The second tryptophan of a Trp-Pro-Trp run is the residue that stands out at this site: a broad aromatic side chain on a loop, next to another loop and a helix that carry several arginines. The target is a transglycosylase SLT domain-containing protein from Ectothiorhodospiraceae; enzymes of this family cut the glycan strands of bacterial cell walls. The binder is a nanobody, a single antibody domain of 113 residues that meets its target mainly through three loops, CDR1 to CDR3. Residues are numbered sequentially along each chain shown, not by an antibody scheme.

Target sequence: MRAALAAGLALTLATQAVAGVPEGYHRVAQAEGVPADVLYALAAAESGARLSTGAARPWPWTLNVGGRPERYRTYREALDALERHLAAGKRNIDIGLMQVNWRWHEARLQDPARALDPYRNLRIGAAILREQYERSGHWLEASGLYHAPSNTTNAARHRARVQHHLEALP

Starting nanobody: QVQLVESGGGLVQPGRSLRLSCAASGYIKGTDEFAWYRQAPGKQRELVASIESDDKTPYADSVKGRFTISRDNGKNTVYLQMNSLKPEDTAVYYCNVWTDMYWGQGTQVTVSS

Here is the predicted structure of the unmutated complex.
């Protein structure tokens, strides 16, 4: 009888968000086995819209098409743009909150609507981050490899960007 | 800082209706989009419906024509009207500030005869 009360209390406490990192990041991080603060910092580095305070806010309606960034106000605008790019034959597209690349991860992304879904995109990005950690053994290094798995210089540069966002968390 | 509280779930028979509510606190400006997700046992969360500032909303194919998302900005509340409920709609329903990944605790909807 006493064990059930303790378990219930522990579950309640485990659902509370850490300050500065939204609850949805904590839930995905736990499910995918990655640190929530690194996941959020990576999202900020990948899709961040810069605020007047100098901090970045991850923005899910973000595409990068062959190196050209595109930011949209709404899901529908982003989805319409993504569908037009794919219909035009473009495949090198970084999509959404975590900037998951269509050409390399099409099987995980499945379709344009699912690819832009912030929850699904975050979950896929977290899984990719974990896989890079399994190779490197270090979360910040994994975040650099997430962006540039075959380019050591670009990976180091991206790792520094992620570290900056991580250090900006309260 | 942002808190979302879902309510209105329950146990109902197939063909009946429920109206879910999501009350947002500490979040008054700049929110353009909310979403309802659901998670059935053993499955991942899936998007059900979202609402944008221009009232254009995507719905999951399985709920089109049966579910309606709406919003009352005066109360800072988002609603999901669920009509013609089916057993496959059984899930925990979560409200979400879609662009910022803030979630509520969820409300259980169970549809069984």
């Amino acid at each position: 009888m006493r064990a059930a009360l303790a378990a219930g209390l522990a579950l309640t406490l485990a659902t509370q968000a850490v300050a500065g990192v939204p609850e949805g990041y904590h839930r995905v991080a736990q499910a995918e086995g990655v640190p929530a603060d690194v996941l959020y910092a990576l999202a900020a580095a990948e899709s961040g819209a810069r605020l007047s305070t100098g901090a970045a806010r991850p923005w899910p309606w973000t595409l990068n098409v062959g190196g050209r960034p595109e930011r949209y106000r709404t899901y529908r605008e982003a989805l319409d743009a993504l569908e037009r790019h794919l219909a035009a034959g473009k495949r090198n597209i970084d999509i959404g909150l975590m900037q998951v690349n269509w050409r390399w991860h099409e099987a995980r992304l499945q379709d344009p609507a699912r690819a832009l879904d912030p929850y699904r995109n975050l979950r896929i990005g977290a899984a990719i981050l974990r896989e890079q950690y399994e190779r490197s053994g270090h979360w910040l290094e994994a975040s650099g490899l997430y962006h540039a798995p075959s380019n050591t210089t670009n990976a180091a540069r991206h790792r520094a960007r992620v570290q900056h966002h991580l250090e900006a968390l309260p | 800082q942002v808190q979302l509280v879902e309510s209105g779930g329950g146990l109902v028979q197939p063909g009946r209706s429920l109206r879910l509510s999501c009350a947002a606190s500490g979040y008054i400006k700049g929110t353009d989009e909310f979403a309802w997700y659901r998670q059935a046992p053993g499955k991942q969360r899936e998007l059900v419906a979202s609402i944008e500032s221009d009232d254009k909303t995507p719905y999951a194919d399985s709920v089109k024509g049966r579910f309606t998302i709406s919003r009352d900005n005066g109360k800072n509340t988002v609603y999901l009207q669920m009509n013609s409920l089916k057993p496959e709609d059984t899930a925990v329903y979560y409200c979400n500030v879609w662009t910022d990944m803030y979630w509520g605790q969820g409300t259980q909807v169970t549809v069984s005869s």

The tryptophan is W61 of the target, and W59 and P60 lie just before it. In the starting model, E33 in the binder's CDR1 hydrogen-bonded to W61 and to the backbone of Y75, a target helix residue. In CDR3, W98 packed against W61, Y75 and P118, T99 lay against W59, P60 and W61, and D100 formed a salt bridge with R57. M101 and W103 covered the neighboring surface around G24 and Y119, while CDR2 reached toward Y75. Nothing here was tested at the bench: the structures are computed, and so is every statement about how a change affects binding. Each round made one replacement in the template, the best design so far, and a replacement was carried forward only if it was predicted to improve on that template.

The first round was E33->Y, in CDR1. E33 hydrogen-bonded to W61 and to the backbone of Y75, and also lay against W61 and T74. The replacement was predicted to leave binding about unchanged, so E33 stayed in the template. The binder shifted on the target, and Y33 packed on W61, Y75 and P118 and hydrogen-bonded to D117. T99 lost its contacts with W59 and P60, while L47 gained one with D117. Tyrosine can both stack and hydrogen-bond, which may be why one set of contacts could stand in for the other.

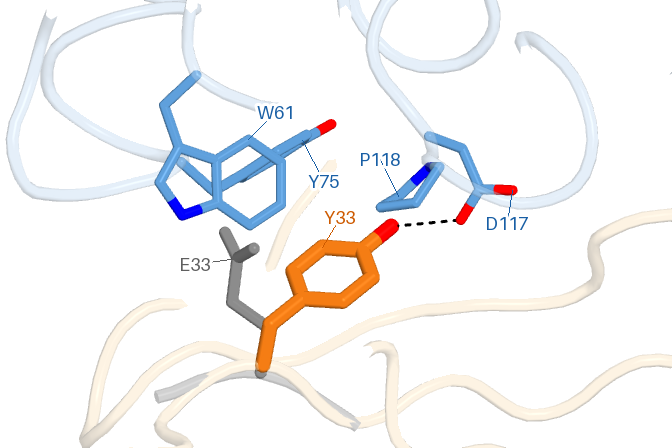
E33->Y near target residues W61, Y75, D117 and P118, with the old side chain gray, the new one orange and the target blue; the old binder is laid onto the new pose. Throughout, dashed lines are the polar contacts of just the one model drawn; the text goes by what most predictions agree on, which may be fewer bonds.

Next came Y102->F, near the end of CDR3, where Y102 packed on the target's P22. Binding was predicted to be essentially unaffected, and the template did not change. F102 kept the same contact with P22. The two side chains differ only by a hydroxyl group, which probably contributed little here.

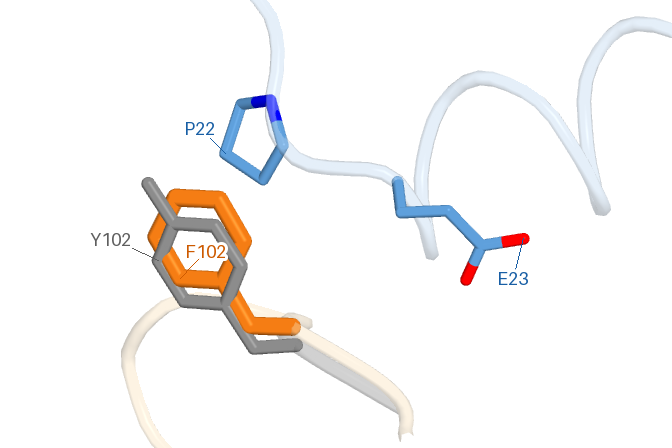
Y102->F beside target residues P22 and E23.

E52->D shortened an acidic side chain in CDR2. E52 had made only slight contact with T74, Y75 and R76 of the target. This round was predicted to boost binding by a plain margin, and D52 entered the template. D52 packed on T74, and the nearby D54 of the binder gained a salt bridge with the target's R73. The shorter acid may simply have fitted better while keeping its negative charge near the arginines.

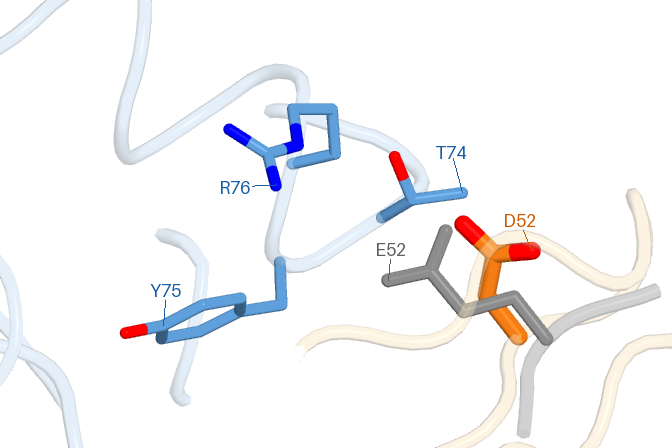
E52->D near target residues T74, Y75 and R76.

Y102->N returned to the CDR3 residue resting on P22, this time with a smaller, polar side chain. Again the model predicted no real change in binding, and Y102 was kept. N102 had no steady contact with the target. Also gone were the packing of T99 on W61 and two backbone hydrogen bonds, from M101 to G24 and from G104 to R27. The contact with P22 was probably worth little, but the contacts don't explain why the other losses carried no predicted cost.

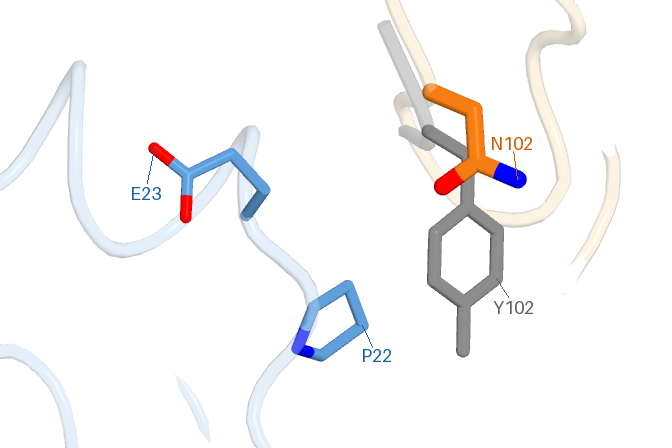
Y102->N beside target residues P22 and E23.

In T99->N, the replaced residue was the CDR3 threonine that lay against W59, P60 and W61. The replacement was predicted to diminish binding severely, and T99 stayed. The model could not settle on a trustworthy placement of the binder, so there were no new contacts to interpret. One possible reason is that asparagine, being more polar than threonine, suited this largely nonpolar surface less well.

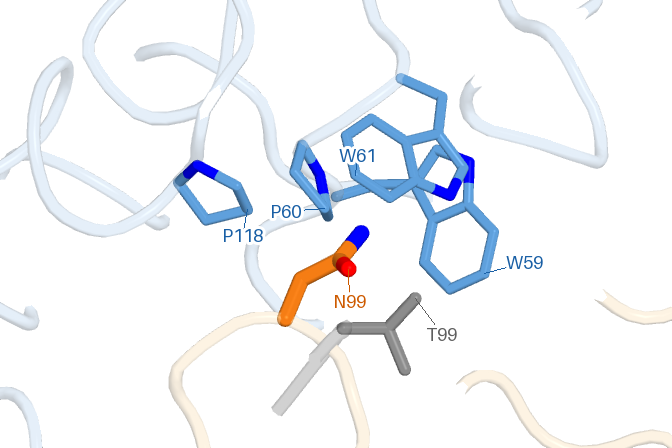
T99->N near target residues W59, P60, W61 and P118, with the variant laid onto the earlier design's pose.

D54->A removed the CDR2 side chain that held the salt bridge with R73. Binding was predicted to stay about level, and D54 remained in the template. A54 made no steady contact with the target. The salt bridge, then, seems to have added little on its own, as can happen when separating two charges from water costs about as much as their pairing returns. It is therefore unlikely to account for the whole gain predicted for D52.

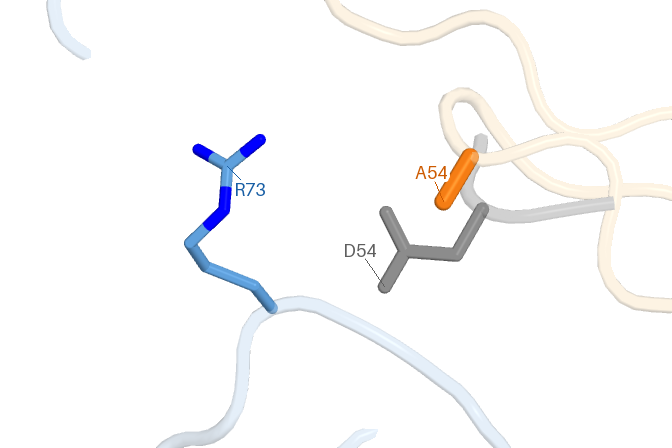
D54->A near target residue R73.

E33->R reversed the charge at the CDR1 position that hydrogen-bonded to W61 and the backbone of Y75. It was predicted to diminish binding by a large margin, and E33 was retained. The binder shifted, R33 kept only a faint contact with W61, and both the hydrogen bond from S53 to R73 and the salt bridge from D54 to R73 disappeared. A likely reason is charge: this part of the target already carries R57, R73 and R76, so another positive group would be unwelcome.

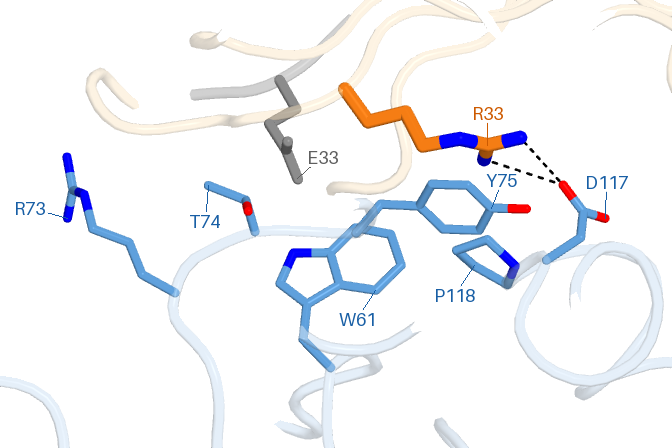
E33->R near target residues W61, R73, T74, Y75, D117 and P118.

T99->F put a large aromatic ring where threonine touched W59, P60 and W61. The prediction was a severe loss of binding, so the template kept T99. Once more no dependable placement emerged, and no contacts could be read. Phenylalanine is nonpolar enough for tryptophan and proline neighbors, so its size is the more likely problem.

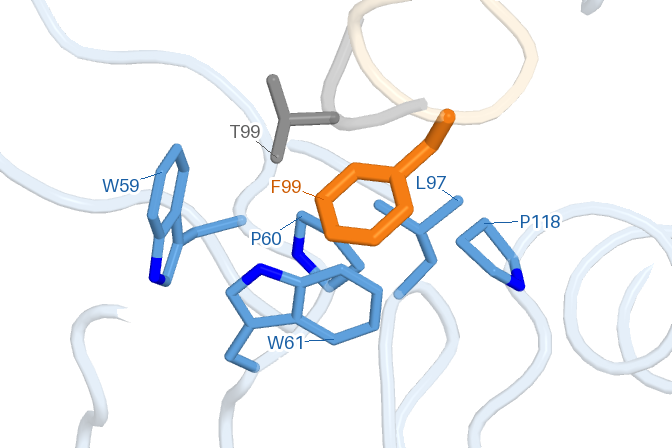
T99->F near target residues W59, P60, W61, L97 and P118, with the variant laid onto the earlier design's pose.

D52->Y replaced the small CDR2 acid, which packed on T74, with a large aromatic residue. Binding was predicted to be strongly diminished, and D52 was kept. Y52 packed on Y75 instead, but E33 lost its packing on W61 and S53 lost its hydrogen bond to R73. The added bulk may have disturbed its neighbors, although the loss of negative charge near the arginines could also have contributed.

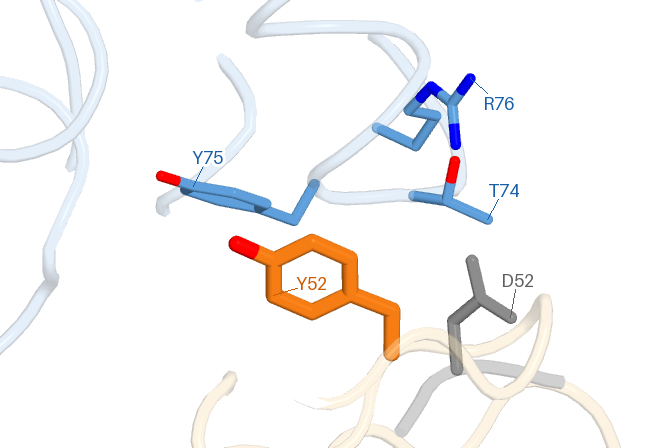
D52->Y near target residues T74, Y75 and R76.

T99->D placed a negative charge on the CDR3 residue that faced W59, P60 and W61. It too was predicted to diminish binding drastically, leaving T99 in place. The model again found no placement it could support. Aspartate is close to threonine in size, so the likelier fault is a charge set against a mostly nonpolar surface.

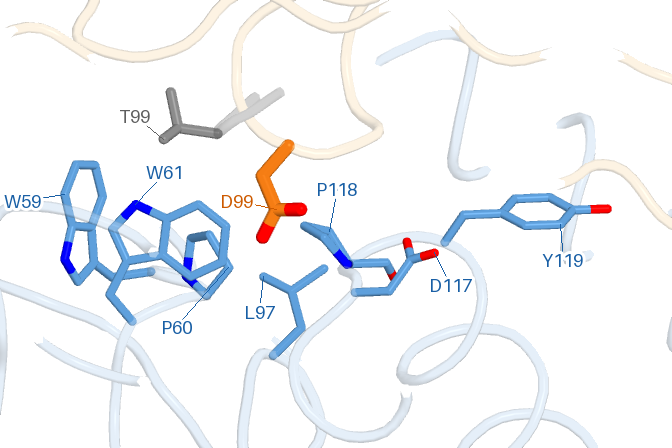
T99->D near target residues W59, P60, W61, L97, D117, P118 and Y119, with the variant laid onto the earlier design's pose.

P58->I changed a CDR2 residue whose one contact was with Y75. The replacement was predicted to boost binding by a large margin, and I58 joined D52 in the template. I58 still packed on Y75, while E33 lost its hydrogen bond to the backbone of Y75 and K29 was no longer close to the like-charged R57. Isoleucine offers a larger, more flexible nonpolar side chain, which may have covered the tyrosine better. The listed contacts alone hardly account for so large a gain.

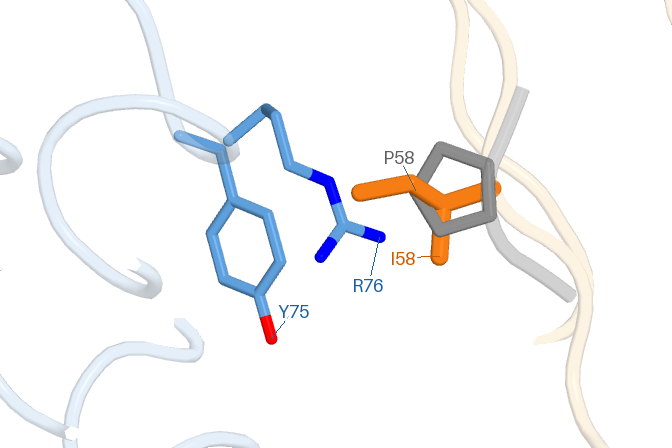
P58->I near target residues Y75 and R76.

W98->M, in CDR3, replaced the tryptophan that packed on W61, Y75 and P118. This was predicted to boost binding, plainly though less dramatically than the round before, and M98 was carried forward. M98 touched the same three target residues. E33 regained its hydrogen bond to the backbone of Y75, and L47 and S50 both came to pack on that tyrosine, while Y102 lost P22 and W103 lost R27. Methionine is slimmer and more flexible than tryptophan, which may have let the neighboring residues come closer to Y75.

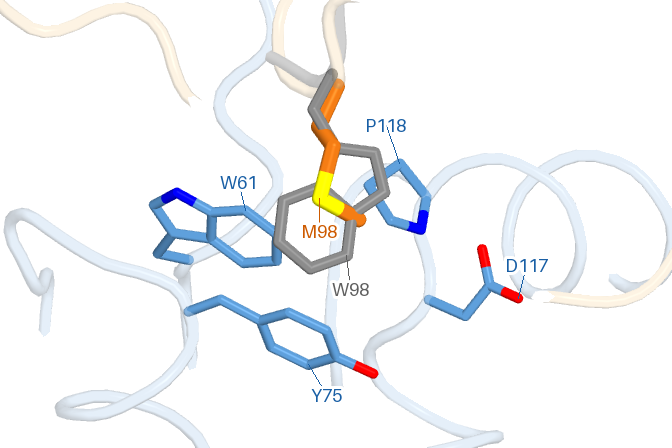
W98->M near target residues W61, Y75, D117 and P118.

E33->G stripped the side chain from the CDR1 position that hydrogen-bonded to W61 and the backbone of Y75 and packed on W61 and T74. Binding was predicted to fall sharply, and E33 stayed. G33 had no steady contact with the target, the binder shifted, and CDR2 lost the packing of S50 on Y75, K56 on R76 and I58 on L79. With no side chain, glycine could not replace either the hydrogen bonds or the packing, which probably explains much of the loss.

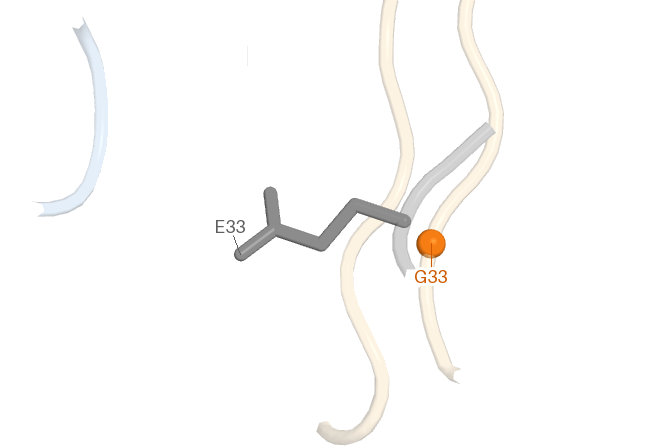
E33->G with the old binder laid onto the new pose; no target residue is close enough to be drawn.

I58->Y tested an aromatic side chain in CDR2, where I58 by now packed on Y75, R76 and L79. The model predicted binding on a par with the template, so I58 was kept. Y58 packed on Y75, L79 and A113 of the target. R45 gained packing on R27 and Y102 on P22, while S50 lost Y75, K56 lost R76 and T57 lost its backbone hydrogen bond to R76. Tyrosine's large ring can cover nonpolar surface as isoleucine does, so the gains and losses may have balanced.

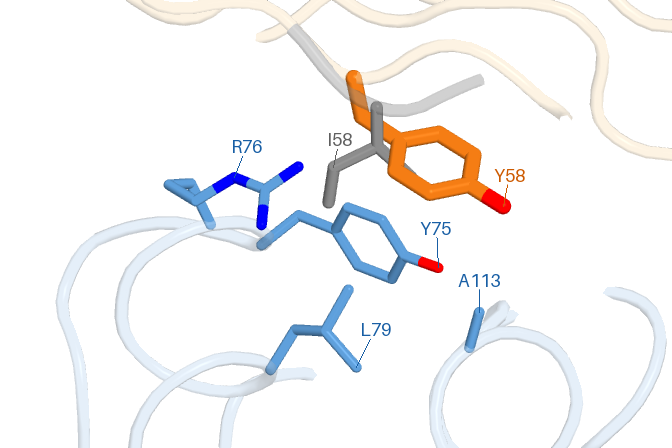
I58->Y near target residues Y75, R76, L79 and A113.

I58->V trimmed the same side chain, which touched Y75, R76 and L79, by one carbon. Predicted binding was again about the same, and I58 remained. V58 kept all three contacts, and only the packing of S50 on Y75 was lost. The small difference in size probably mattered little, since valine is nonpolar and branched in the same way.

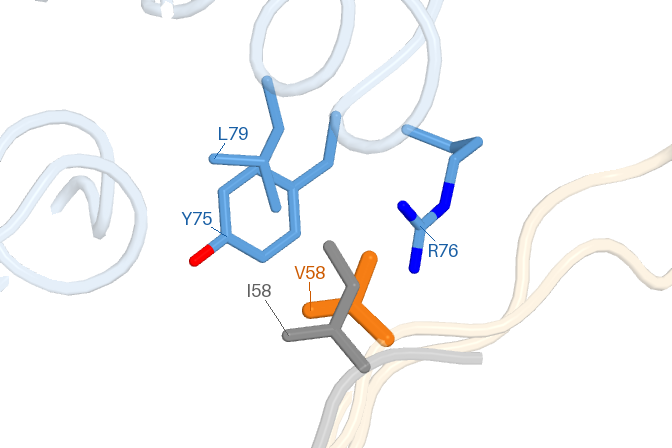
I58->V near target residues Y75, R76 and L79.

D52->F brought an aromatic ring with no polar group to the CDR2 position that packed on T74. It was predicted to diminish binding heavily, and D52 was retained. No reliable placement came out of the model, so there were no contacts to read. As with tyrosine here, the likely causes are added bulk and a lost negative charge, and these rounds cannot separate the two.

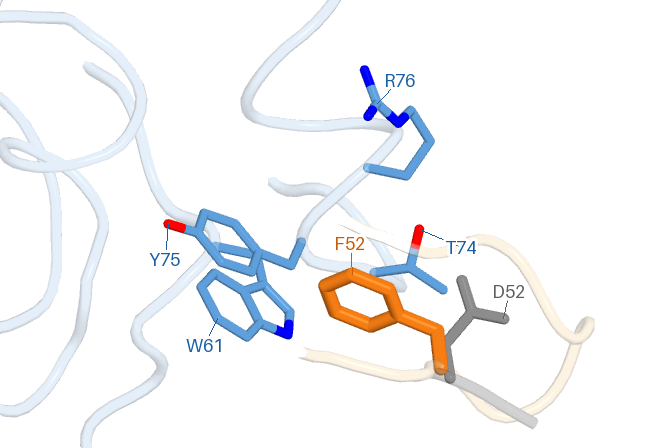
D52->F near target residues W61, T74, Y75 and R76, with the variant laid onto the earlier design's pose.

S53->G removed a small CDR2 side chain that only grazed R73. Binding was predicted to hold steady, and the template was unchanged. G53 had no steady contact with the target. So little was touching beforehand that there was probably little to lose.

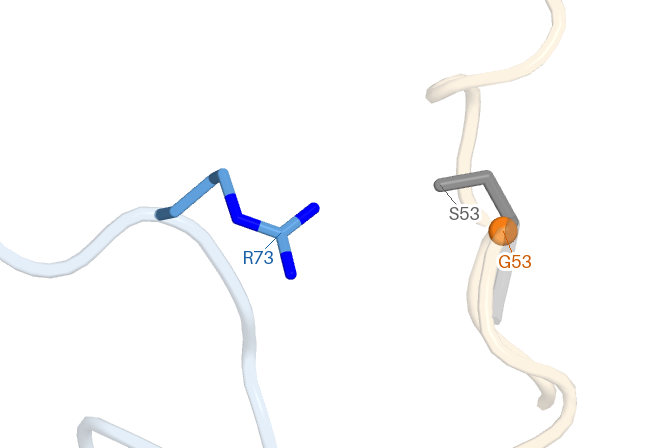
S53->G near target residue R73.

T57->Y enlarged a CDR2 residue whose one listed contact was a hydrogen bond from its backbone to R76. This round was predicted to make no appreciable difference, and T57 stayed. Y57 kept the same bond. Because the backbone makes it, the bond could survive a change of side chain, and the larger ring added no contact of its own.

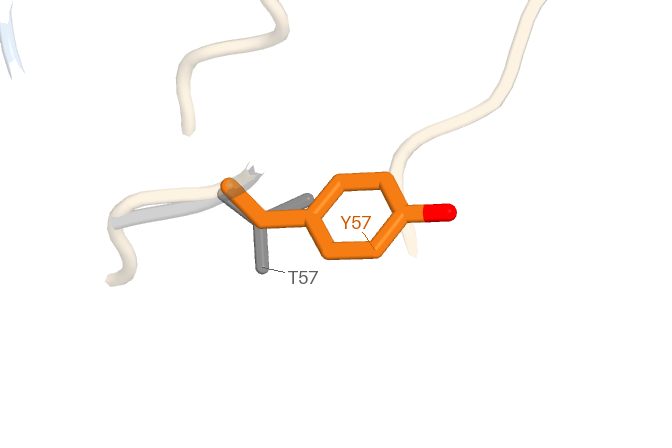
T57->Y in CDR2; no target residue is close enough to be drawn.

The best design overall was therefore the template carrying E52->D, P58->I and W98->M. It was predicted to bind far better than the starting nanobody.

Final nanobody: QVQLVESGGGLVQPGRSLRLSCAASGYIKGTDEFAWYRQAPGKQRELVASIDSDDKTIYADSVKGRFTISRDNGKNTVYLQMNSLKPEDTAVYYCNVMTDMYWGQGTQVTVSS

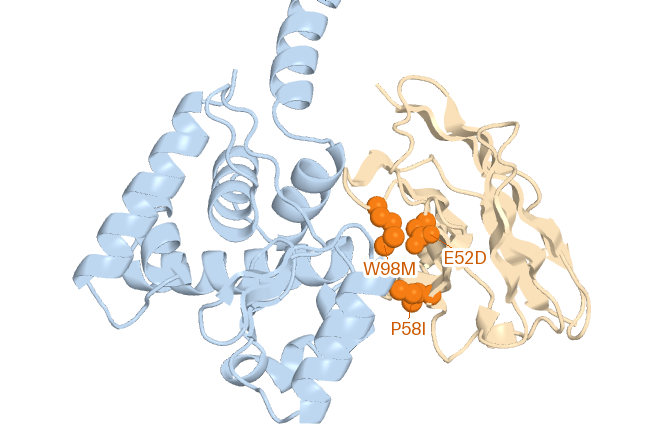
The whole final complex, with the target pale blue, the binder pale orange and the three changed side chains as orange spheres.

What the predictions favor at this site is a close fit around W61 and Y75, with acidic groups near the arginines. Position 33 needs a side chain that can hydrogen-bond and pack: glutamate served well and tyrosine about equally, while arginine and glycine were both predicted to be costly. Position 99, against W59, P60 and W61, favors threonine, since a polar, a charged and a large aromatic replacement all failed there. Position 52 favors a short acid; aspartate was preferred to glutamate, and large aromatics are best avoided.

Position 58 wants a nonpolar or aromatic side chain over Y75 and L79. Isoleucine, valine and tyrosine were predicted to be about equal, and isoleucine was far ahead of proline. At position 98, methionine was favored over tryptophan against W61, Y75 and P118, so more aromatic surface is not always better.

Positions 53, 54, 57 and 102 tolerated the replacements tried, which makes them reasonable places to adjust other properties. The salt bridge from D100 to R57 and the contacts of Y37, M101 and W103 were present at the start and at the end, but none of these residues was ever replaced, so how much each one matters remains open.